Student: A glutamate sits on a helix among mostly hydrophobic neighbours at this site on Helicobacter TsaE, a tRNA threonylcarbamoyladenosine biosynthesis protein. The binder is a nanobody, numbered sequentially rather than by an antibody scheme.

Target: MRLQASLENLGPVLESLHAKIASHPLPLVFLLQGDLASGKTTLVQRFCAALNAPHATSPTFSLLHTYQAPKFNIYHYDFYLKSLPELVALGVLEHLELEGVHFVEWGGGLKEMLIQAGFKVCVVGLTRLDQDRLYEIVDG

Starting nanobody: QLQLVESGGGLVQAGGSLRLSCTASGSTYTMGWFRQGPGKEREFVAVISLRFGIIYYVDSVKGRFTISRDNAKNTLYLQMNSLKSEDTAVYYCAALTRGEELKQYWGKGTRVTVSS

This is the structural model for those sequences.
């Protein structure tokens, strides 16, 4: 699925994420792909805000932000500059097994590993355009 | 609380071998080795997760180090062959428990010194 949207009108993008959540068992992992300033963090923040999900920090895993929504927990990870073996050693796979919705930024090498380990994965591609962004949402 | 006790460190000449052990006081999922050399940040060495079928090494130790587990003894091993002076470090065992997976446990470390 491809959607073009502005940051001021993310509603159709958020609806597409909810459609994926409704059609997949939890845990569901959204791998966010895009360059710096592509809007990955903003998308997650808007998704959480639309659900009135209060933010909770994780004091023992600083790469993670947790949000509590009425129907599920939301986990948001930023793996910038972390290697795949280091993430495994830090317990990322165990954390991704927690029931809920997981948003992963900078998980570049994780897709194939997660699929082989039995995780349900959707890839969300974000591409900057002049005024808008292109959102591409596909099952892994 | 999970306790991790490392052993097997010591002084060894370059080209030599050591076997490190780490005994866990309870069941663990993923276990690994990290090390911290003099004046350096702690770095990843090796990880084993039997649940996910995963073994990884940092590139600098591939072919020289072998990580393994004895689940019956709750013990993690690191066989270190062809040791080099740059392998000198305090080696730490790390483990994750079942449940929340938010709790990562560390041992106190075992010192390895490789003399040239």
């Amino acid at each position: 699925m491809r959607l073009q949207a502005s940051l001021e009108n993310l509603g159709p993008v958020l609806e597409s994420l909810h459609a994926k959540i409704a059609s997949h068992p939890l845990p569901l992992v959204f791998l966010l792909q895009g360059d710096l300033a592509s809007g990955k963090t903003t998308l997650v923040q808007r998704f959480c805000a639309a659900l009135n999900a209060p933010h909770a920090t994780s004091p023992t895993f600083s790469l993670l932000h947790t949000y509590q929504a009425p129907k599920f927990n939301i986990y948001h990870y930023d793996f910038y500059l972390k290697s795949l073996p280091e993430l495994v050693a830090l317990g990322v796979l165990e954390h991704l097994e927690l029931e809920g919705v997981h948003f992963v930024e900078w998980g570049g090498g994780l897709k194939e590993m997660l699929i082989q380990a039995g995780f349900k994965v959707c890839v969300v591609g974000l591409t900057r355009l002049d005024q808008d962004r292109l959102y591409e949402i596909v099952d892994g | 609380q999970l306790q991790l006790v490392e052993s097997g460190g010591g002084l060894v000449q370059a080209g030599g071998s050591l076997r490190l052990s780490c005994t866990a006081s309870g069941s663990t999922y993923t276990m690994g080795w990290f090390r911290q050399g003099p004046g350096k940040e702690r770095e990843f060495v090796a990880v084993i997760s039997l649940r996910f079928g995963i073994i990884y090494y940092v590139d600098s130790v591939k072919g020289r180090f072998t990580i393994s587990r004895d689940n019956a003894k709750n013990t993690l091993y690191l066989q270190m062959n062809s040791l080099k002076s740059e392998d000198t470090a305090v080696y730490y065992c790390a483990a994750l428990t079942r449940g929340e997976e938010l709790k990562q446990y560390w041992g106190k470390g075992t010192r390895v010194t490789v003399s040239s």

How do they meet?

Tutor: Every structure and binding outcome here comes from computational prediction, not measurement. That glutamate is target Glu94, which touches binder Tyr29 and hydrogen-bonds to Thr30. Binder Arg51 forms a salt bridge with target Glu97, while Phe34, Phe44, Val47, Phe52, Ile54 and Tyr56 cover the target's largely hydrophobic helical surface.

Student: What happens with binder phenylalanine 52 to leucine and leucine 96 to isoleucine?

Tutor: Computed binding goes down. Phe52 lies against target Leu93, Glu94, Glu97, Ala117 and Phe119, and Leu96 against Gly91. The edited design has no reliable placement, so the cost of either new shape is unclear.

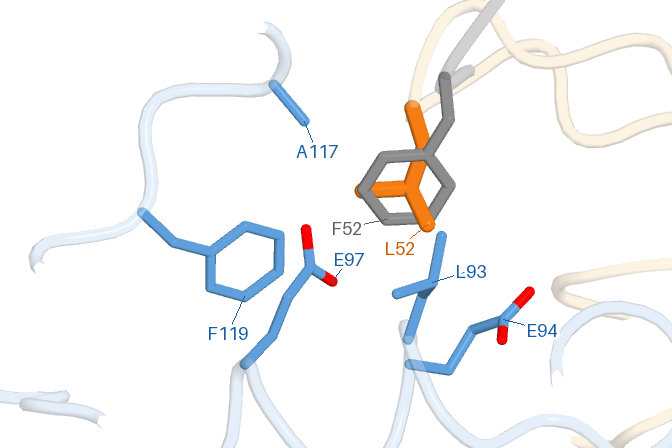
Phenylalanine 52 to leucine near target Leu93, Glu97 and Phe119, with the old side chain gray, the new orange and target residues blue. Here and below, any dashes link polar atoms that lie close in one sampled model; the text follows the consensus of the predictions, so the two can differ.

Student: And tyrosine 29 to glycine, in the first binding loop?

Tutor: Computed binding holds about level, and the start remains the current lead. Tyrosine rests on target Glu94, whereas glycine hardly reaches it, suggesting that the ring contributes little.

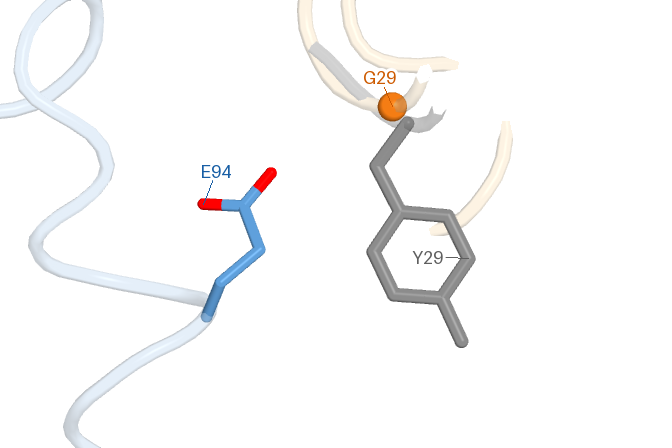
Tyrosine 29 to glycine beside target Glu94.

Student: What about glutamine 104 to phenylalanine, in the third loop?

Tutor: That lowers computed binding. Glutamine hydrogen-bonds to the backbone of target Ala89, which a phenyl ring cannot do. Losing that polar contact may be the cause, though the new complex is too uncertain to inspect.

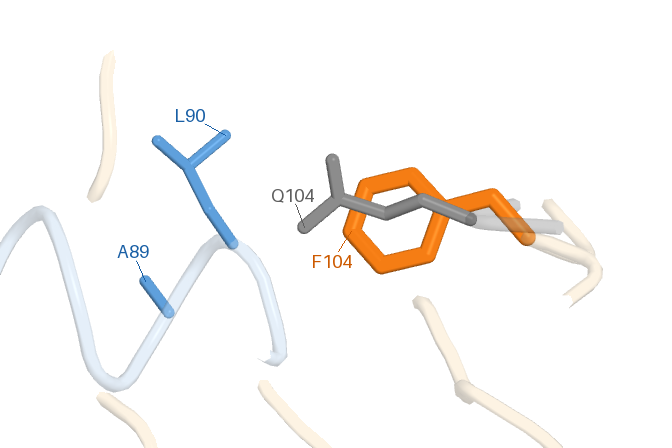
Glutamine 104 to phenylalanine near target Ala89 and Leu90.

Student: How does tyrosine 29 to aspartate fare?

Tutor: Computed binding goes up, making this the current lead. Aspartate touches target Glu94 as tyrosine does, but brings two negative charges together. That would ordinarily be unfavorable, so the contacts do not explain the gain.

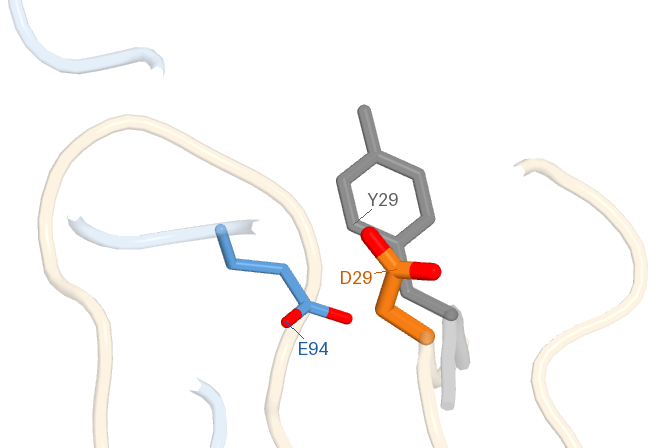
Tyrosine 29 to aspartate beside target Glu94.

Student: With Asp29 kept, what do valine 47 to tyrosine and leucine 96 to lysine do?

Tutor: Computed binding falls sharply. Val47 sits against target Val88 and Ala89, and Leu96 against Gly91 and Glu94. No dependable arrangement emerges afterward. A bulky ring or a partly buried charge might fit poorly here, but neither edit is isolated.

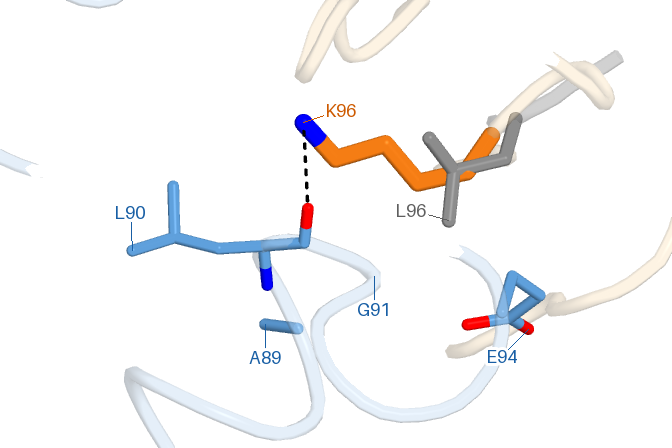
Leucine 96 to lysine near target Ala89, Leu90, Gly91 and Glu94.

Student: What of threonine 30 to serine with leucine 50 to valine?

Tutor: There is a large drop in computed binding. In the current lead, Thr30 hydrogen-bonds to target Glu94 through both backbone and side chain, while Leu50 has no lasting target contact. Serine keeps the hydroxyl, so the lost methyl or an altered second loop might matter, but the design cannot be placed with confidence.

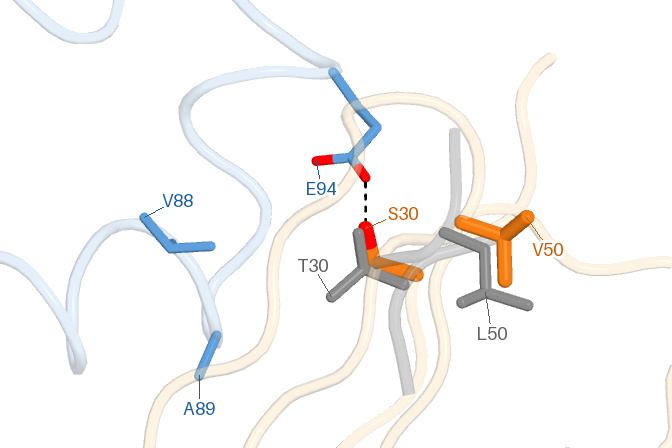
Threonine 30 to serine and leucine 50 to valine, with target Val88, Ala89 and Glu94.

Student: And threonine 30 to alanine with phenylalanine 52 to leucine?

Tutor: Computed binding goes down steeply. Alanine lacks the hydroxyl that bonds to target Glu94, and leucine lacks the flat ring that meets Leu93 and Phe119. Either loss could contribute, and there is no trustworthy structure to consult.

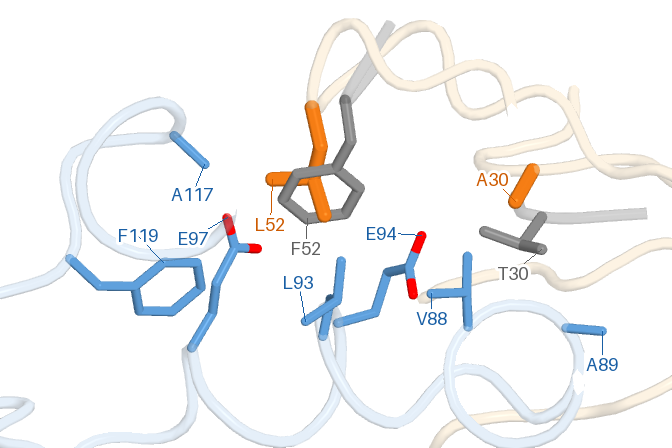
Threonine 30 to alanine and phenylalanine 52 to leucine, near target Leu93, Glu94 and Phe119.

Student: What follows from aspartate 29 to tyrosine and lysine 103 to threonine?

Tutor: Computed binding declines. Tyr29 touches target Glu94 without the like charge, binder Leu102 gains contact with Gly91, and neither residue at 103 steadily engages the target. The result agrees with the earlier preference for aspartate over tyrosine, although position 103 may also contribute.

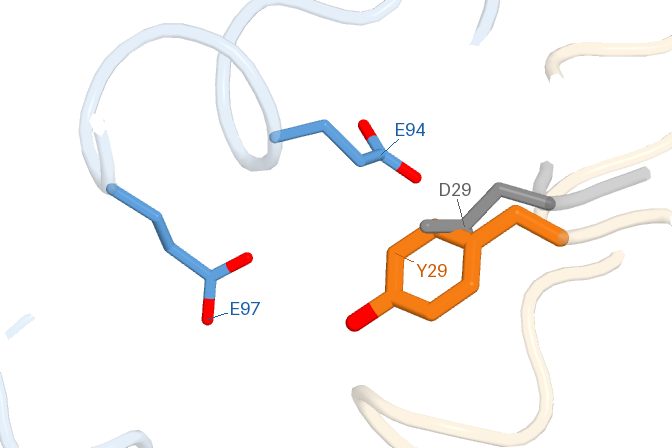
Aspartate 29 to tyrosine near target Glu94 and Glu97.

Student: How about aspartate 29 to glutamate and isoleucine 54 to valine?

Tutor: Computed binding is essentially unchanged, so the current lead stays. Glu29 keeps a negative charge near target Glu94 but loses the packing. In the second loop, the shorter Val54 gives up target Met113 and only grazes Val88. A new salt bridge from binder Arg98 to Glu97 may offset those losses.

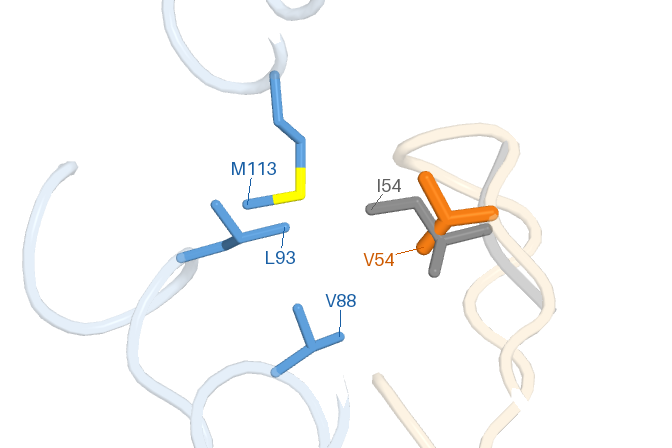
Isoleucine 54 to valine among target Val88, Leu93 and Met113.

Student: What do threonine 30 to phenylalanine and valine 47 to leucine give?

Tutor: They give lower computed binding, and the nanobody shifts. Phe30 meets target Val88 and Leu93 in place of the hydrogen bonds to Glu94, while Leu47 loses Ala89 and just brushes Val88. Binder Asp29 also leaves Glu94. New contacts with target Gln116 and Ala117 apparently do not compensate.

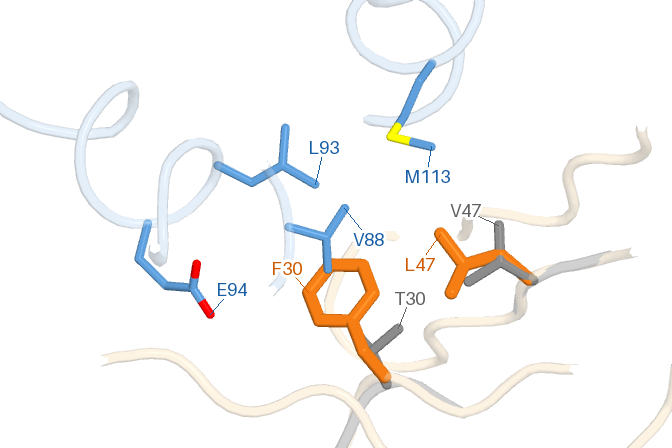
Threonine 30 to phenylalanine and valine 47 to leucine near target Val88, Leu93 and Glu94, with the old binder overlaid on the new pose.

Student: And threonine 30 to aspartate with glutamate 100 to aspartate?

Tutor: Computed binding drops a long way, leaving no credible pose. Binder Glu100 has no stable target contact, whereas Thr30 donates a hydrogen bond to target Glu94. Replacing its hydroxyl with a carboxylate could turn attraction into repulsion, though the paired edit prevents firm blame.

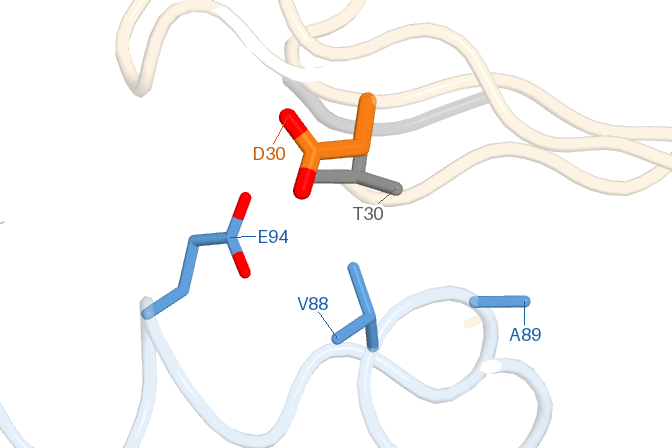
Threonine 30 to aspartate near target Val88, Ala89 and Glu94.

Student: What about aspartate 29 to arginine and leucine 96 to valine?

Tutor: Computed binding rises, and both edits enter the current lead. Arg29 lies against target Glu94, removing the like charge without forming a salt bridge. The smaller Val96 still reaches Gly91 and Glu94. Binder Thr30 gains target Val88, while binder Leu102 loses Glu94. Charge relief or a closer fit could explain the rise.

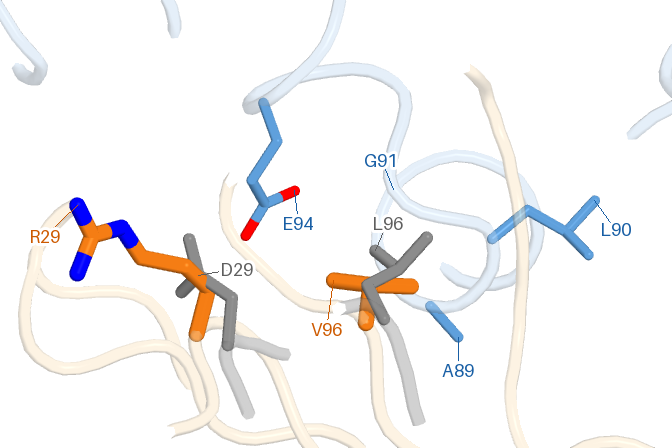
Aspartate 29 to arginine and leucine 96 to valine, near target Gly91 and Glu94.

Student: From there, how do phenylalanine 52 to aspartate and leucine 102 to threonine fare?

Tutor: Computed binding goes down heavily. Asp52 keeps no steady hold on the patch around target Leu93, Ala117 and Phe119. Thr102 retains target His95, loses Val92 and adds a backbone hydrogen bond with Thr60. Binder Arg51 picks up part of the vacated patch, but probably cannot replace an aromatic ring.

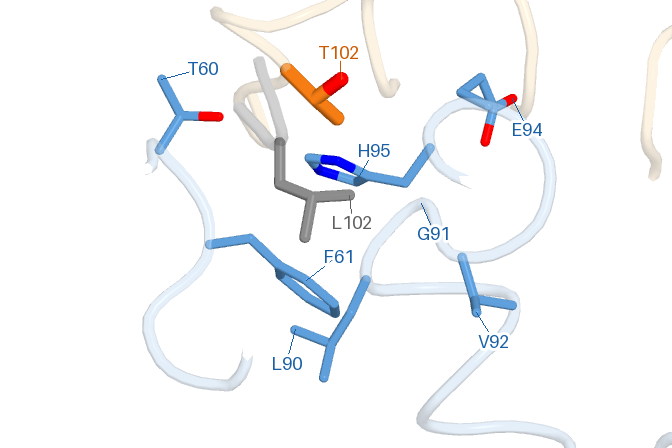
Leucine 102 to threonine near target Thr60, Val92 and His95.

Student: What comes of tyrosine 56 to valine and glutamine 104 to tryptophan?

Tutor: Computed binding decreases. Val56, just past the second loop, keeps target Pro85 and Val88 but loses Leu84 and Met113. Trp104 lies on Leu90 and Gly91, hydrogen-bonding to the backbone of Leu90 instead of Ala89. Binder Phe34 and Phe44 also shed contacts, so thinner coverage of the helix may be responsible.

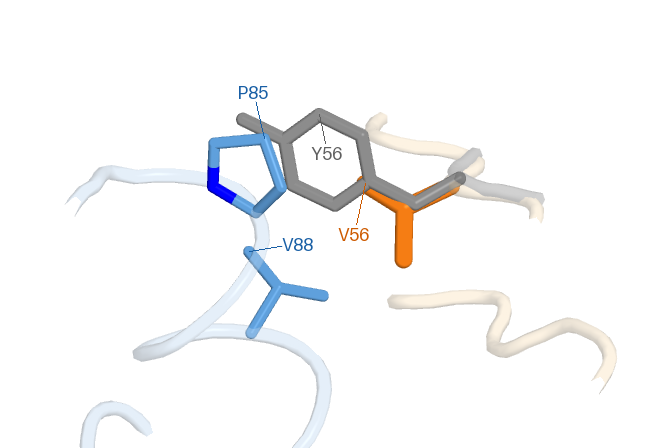
Tyrosine 56 to valine near target Pro85 and Val88, with the old binder overlaid on the new pose.

Student: And arginine 29 to aspartate with leucine 102 to phenylalanine?

Tutor: Computed binding goes up, and this design becomes the current lead. Where Leu102 meets target Val92 and His95, Phe102 spreads across Thr60, Gly91, Glu94 and His95. Asp29 still touches Glu94, with its charge near both Glu94 and Glu97, while binder Arg98 gains a salt bridge to Glu97. Binder Gln104 moves its hydrogen bond to the backbone of Leu90. Broader aromatic packing plausibly helps, but the edits' effects cannot be separated.

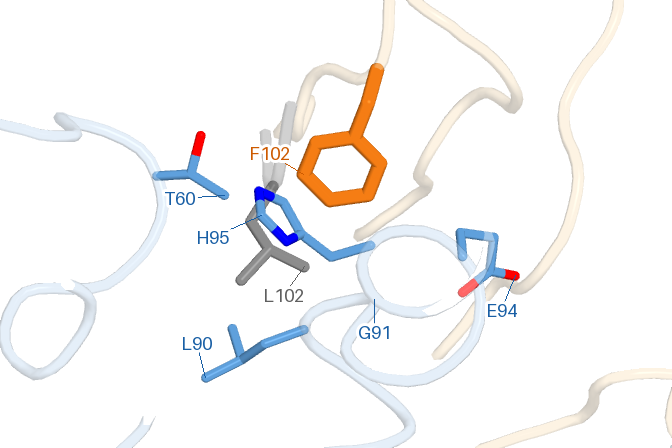
Leucine 102 to phenylalanine near target Thr60, Gly91, Glu94 and His95, with the old binder overlaid on the new pose.

Student: What does phenylalanine 52 to lysine do alone?

Tutor: It sends computed binding far down. Lysine keeps target Leu93 and Ala117 and forms salt bridges with Glu94 and Glu97, but loses Phe119. Binder Asp29 and Thr30 lose packing too. This patch seems to favor a hydrophobic ring, perhaps because the salt bridges cannot repay the cost of stripping water from the charges.

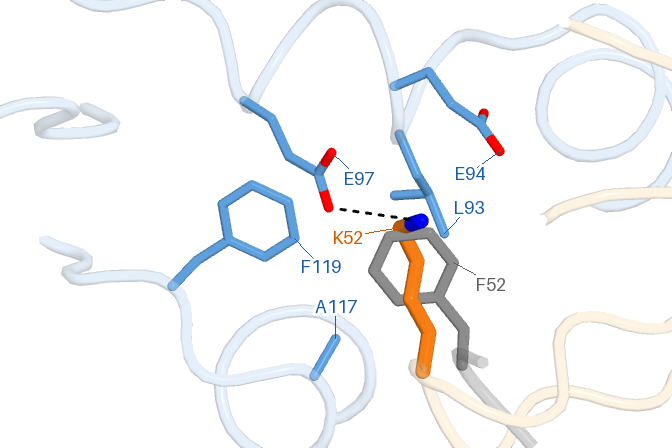
Phenylalanine 52 to lysine among target Leu93, Glu94, Glu97, Ala117 and Phe119.

Student: How about aspartate 29 to asparagine and valine 47 to isoleucine?

Tutor: Computed binding falls greatly. Asn29 replaces the like charge with a hydrogen bond to target Glu94, and Ile47 keeps Val88 and Ala89. However, the binder's framework residues Phe34 and Phe44 lose target Glu86, and Phe44 also loses Ala89. The extra bulk at 47 might push them away, but the contacts do not clearly explain so large a fall.

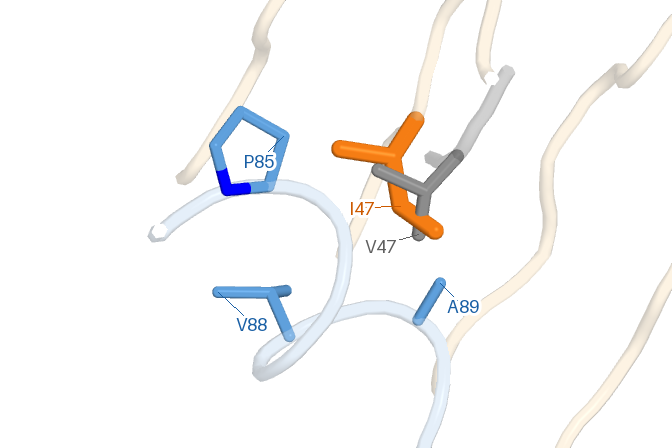
Valine 47 to isoleucine near target Pro85, Val88 and Ala89.

Student: Which design ranks best overall?

Tutor: The one combining tyrosine 29 to aspartate, leucine 96 to valine and leucine 102 to phenylalanine. Its computed binding is far above the start's, and its interface is confidently predicted.

Its sequence is: QLQLVESGGGLVQAGGSLRLSCTASGSTDTMGWFRQGPGKEREFVAVISLRFGIIYYVDSVKGRFTISRDNAKNTLYLQMNSLKSEDTAVYYCAAVTRGEEFKQYWGKGTRVTVSS

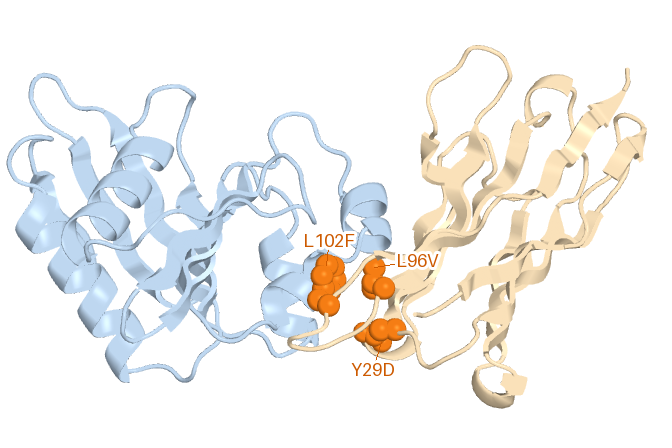
The whole final complex, with the target pale blue, the binder pale orange and side chains that differ from the start as orange spheres.

Student: So what does this target want from a binder?

Tutor: The predictions favor hydrophobic coverage with well-placed polar contacts. The clearest case is the aromatic binder Phe52 against target Leu93, Ala117 and Phe119. The best design also places Phe102 over Gly91 and His95, Ile54 and Tyr56 on Met113, and Phe34 and Phe44 around Ala89. Compact valines at binder positions 47 and 96 fit beside target Ala89 and Gly91, though that evidence comes from paired edits.

Among polar residues, the predictions favor binder Thr30 hydrogen-bonding to target Glu94, Arg51 and Arg98 pairing with Glu97, and Gln104 reaching the target backbone. Position 29 accepts varied side chains, with aspartate ahead of tyrosine despite its acidic neighbours. They argue against a charge at 52 or phenylalanine at 104 and, less directly, against replacing Thr30, enlarging Val47, shortening Tyr56 or putting lysine at 96.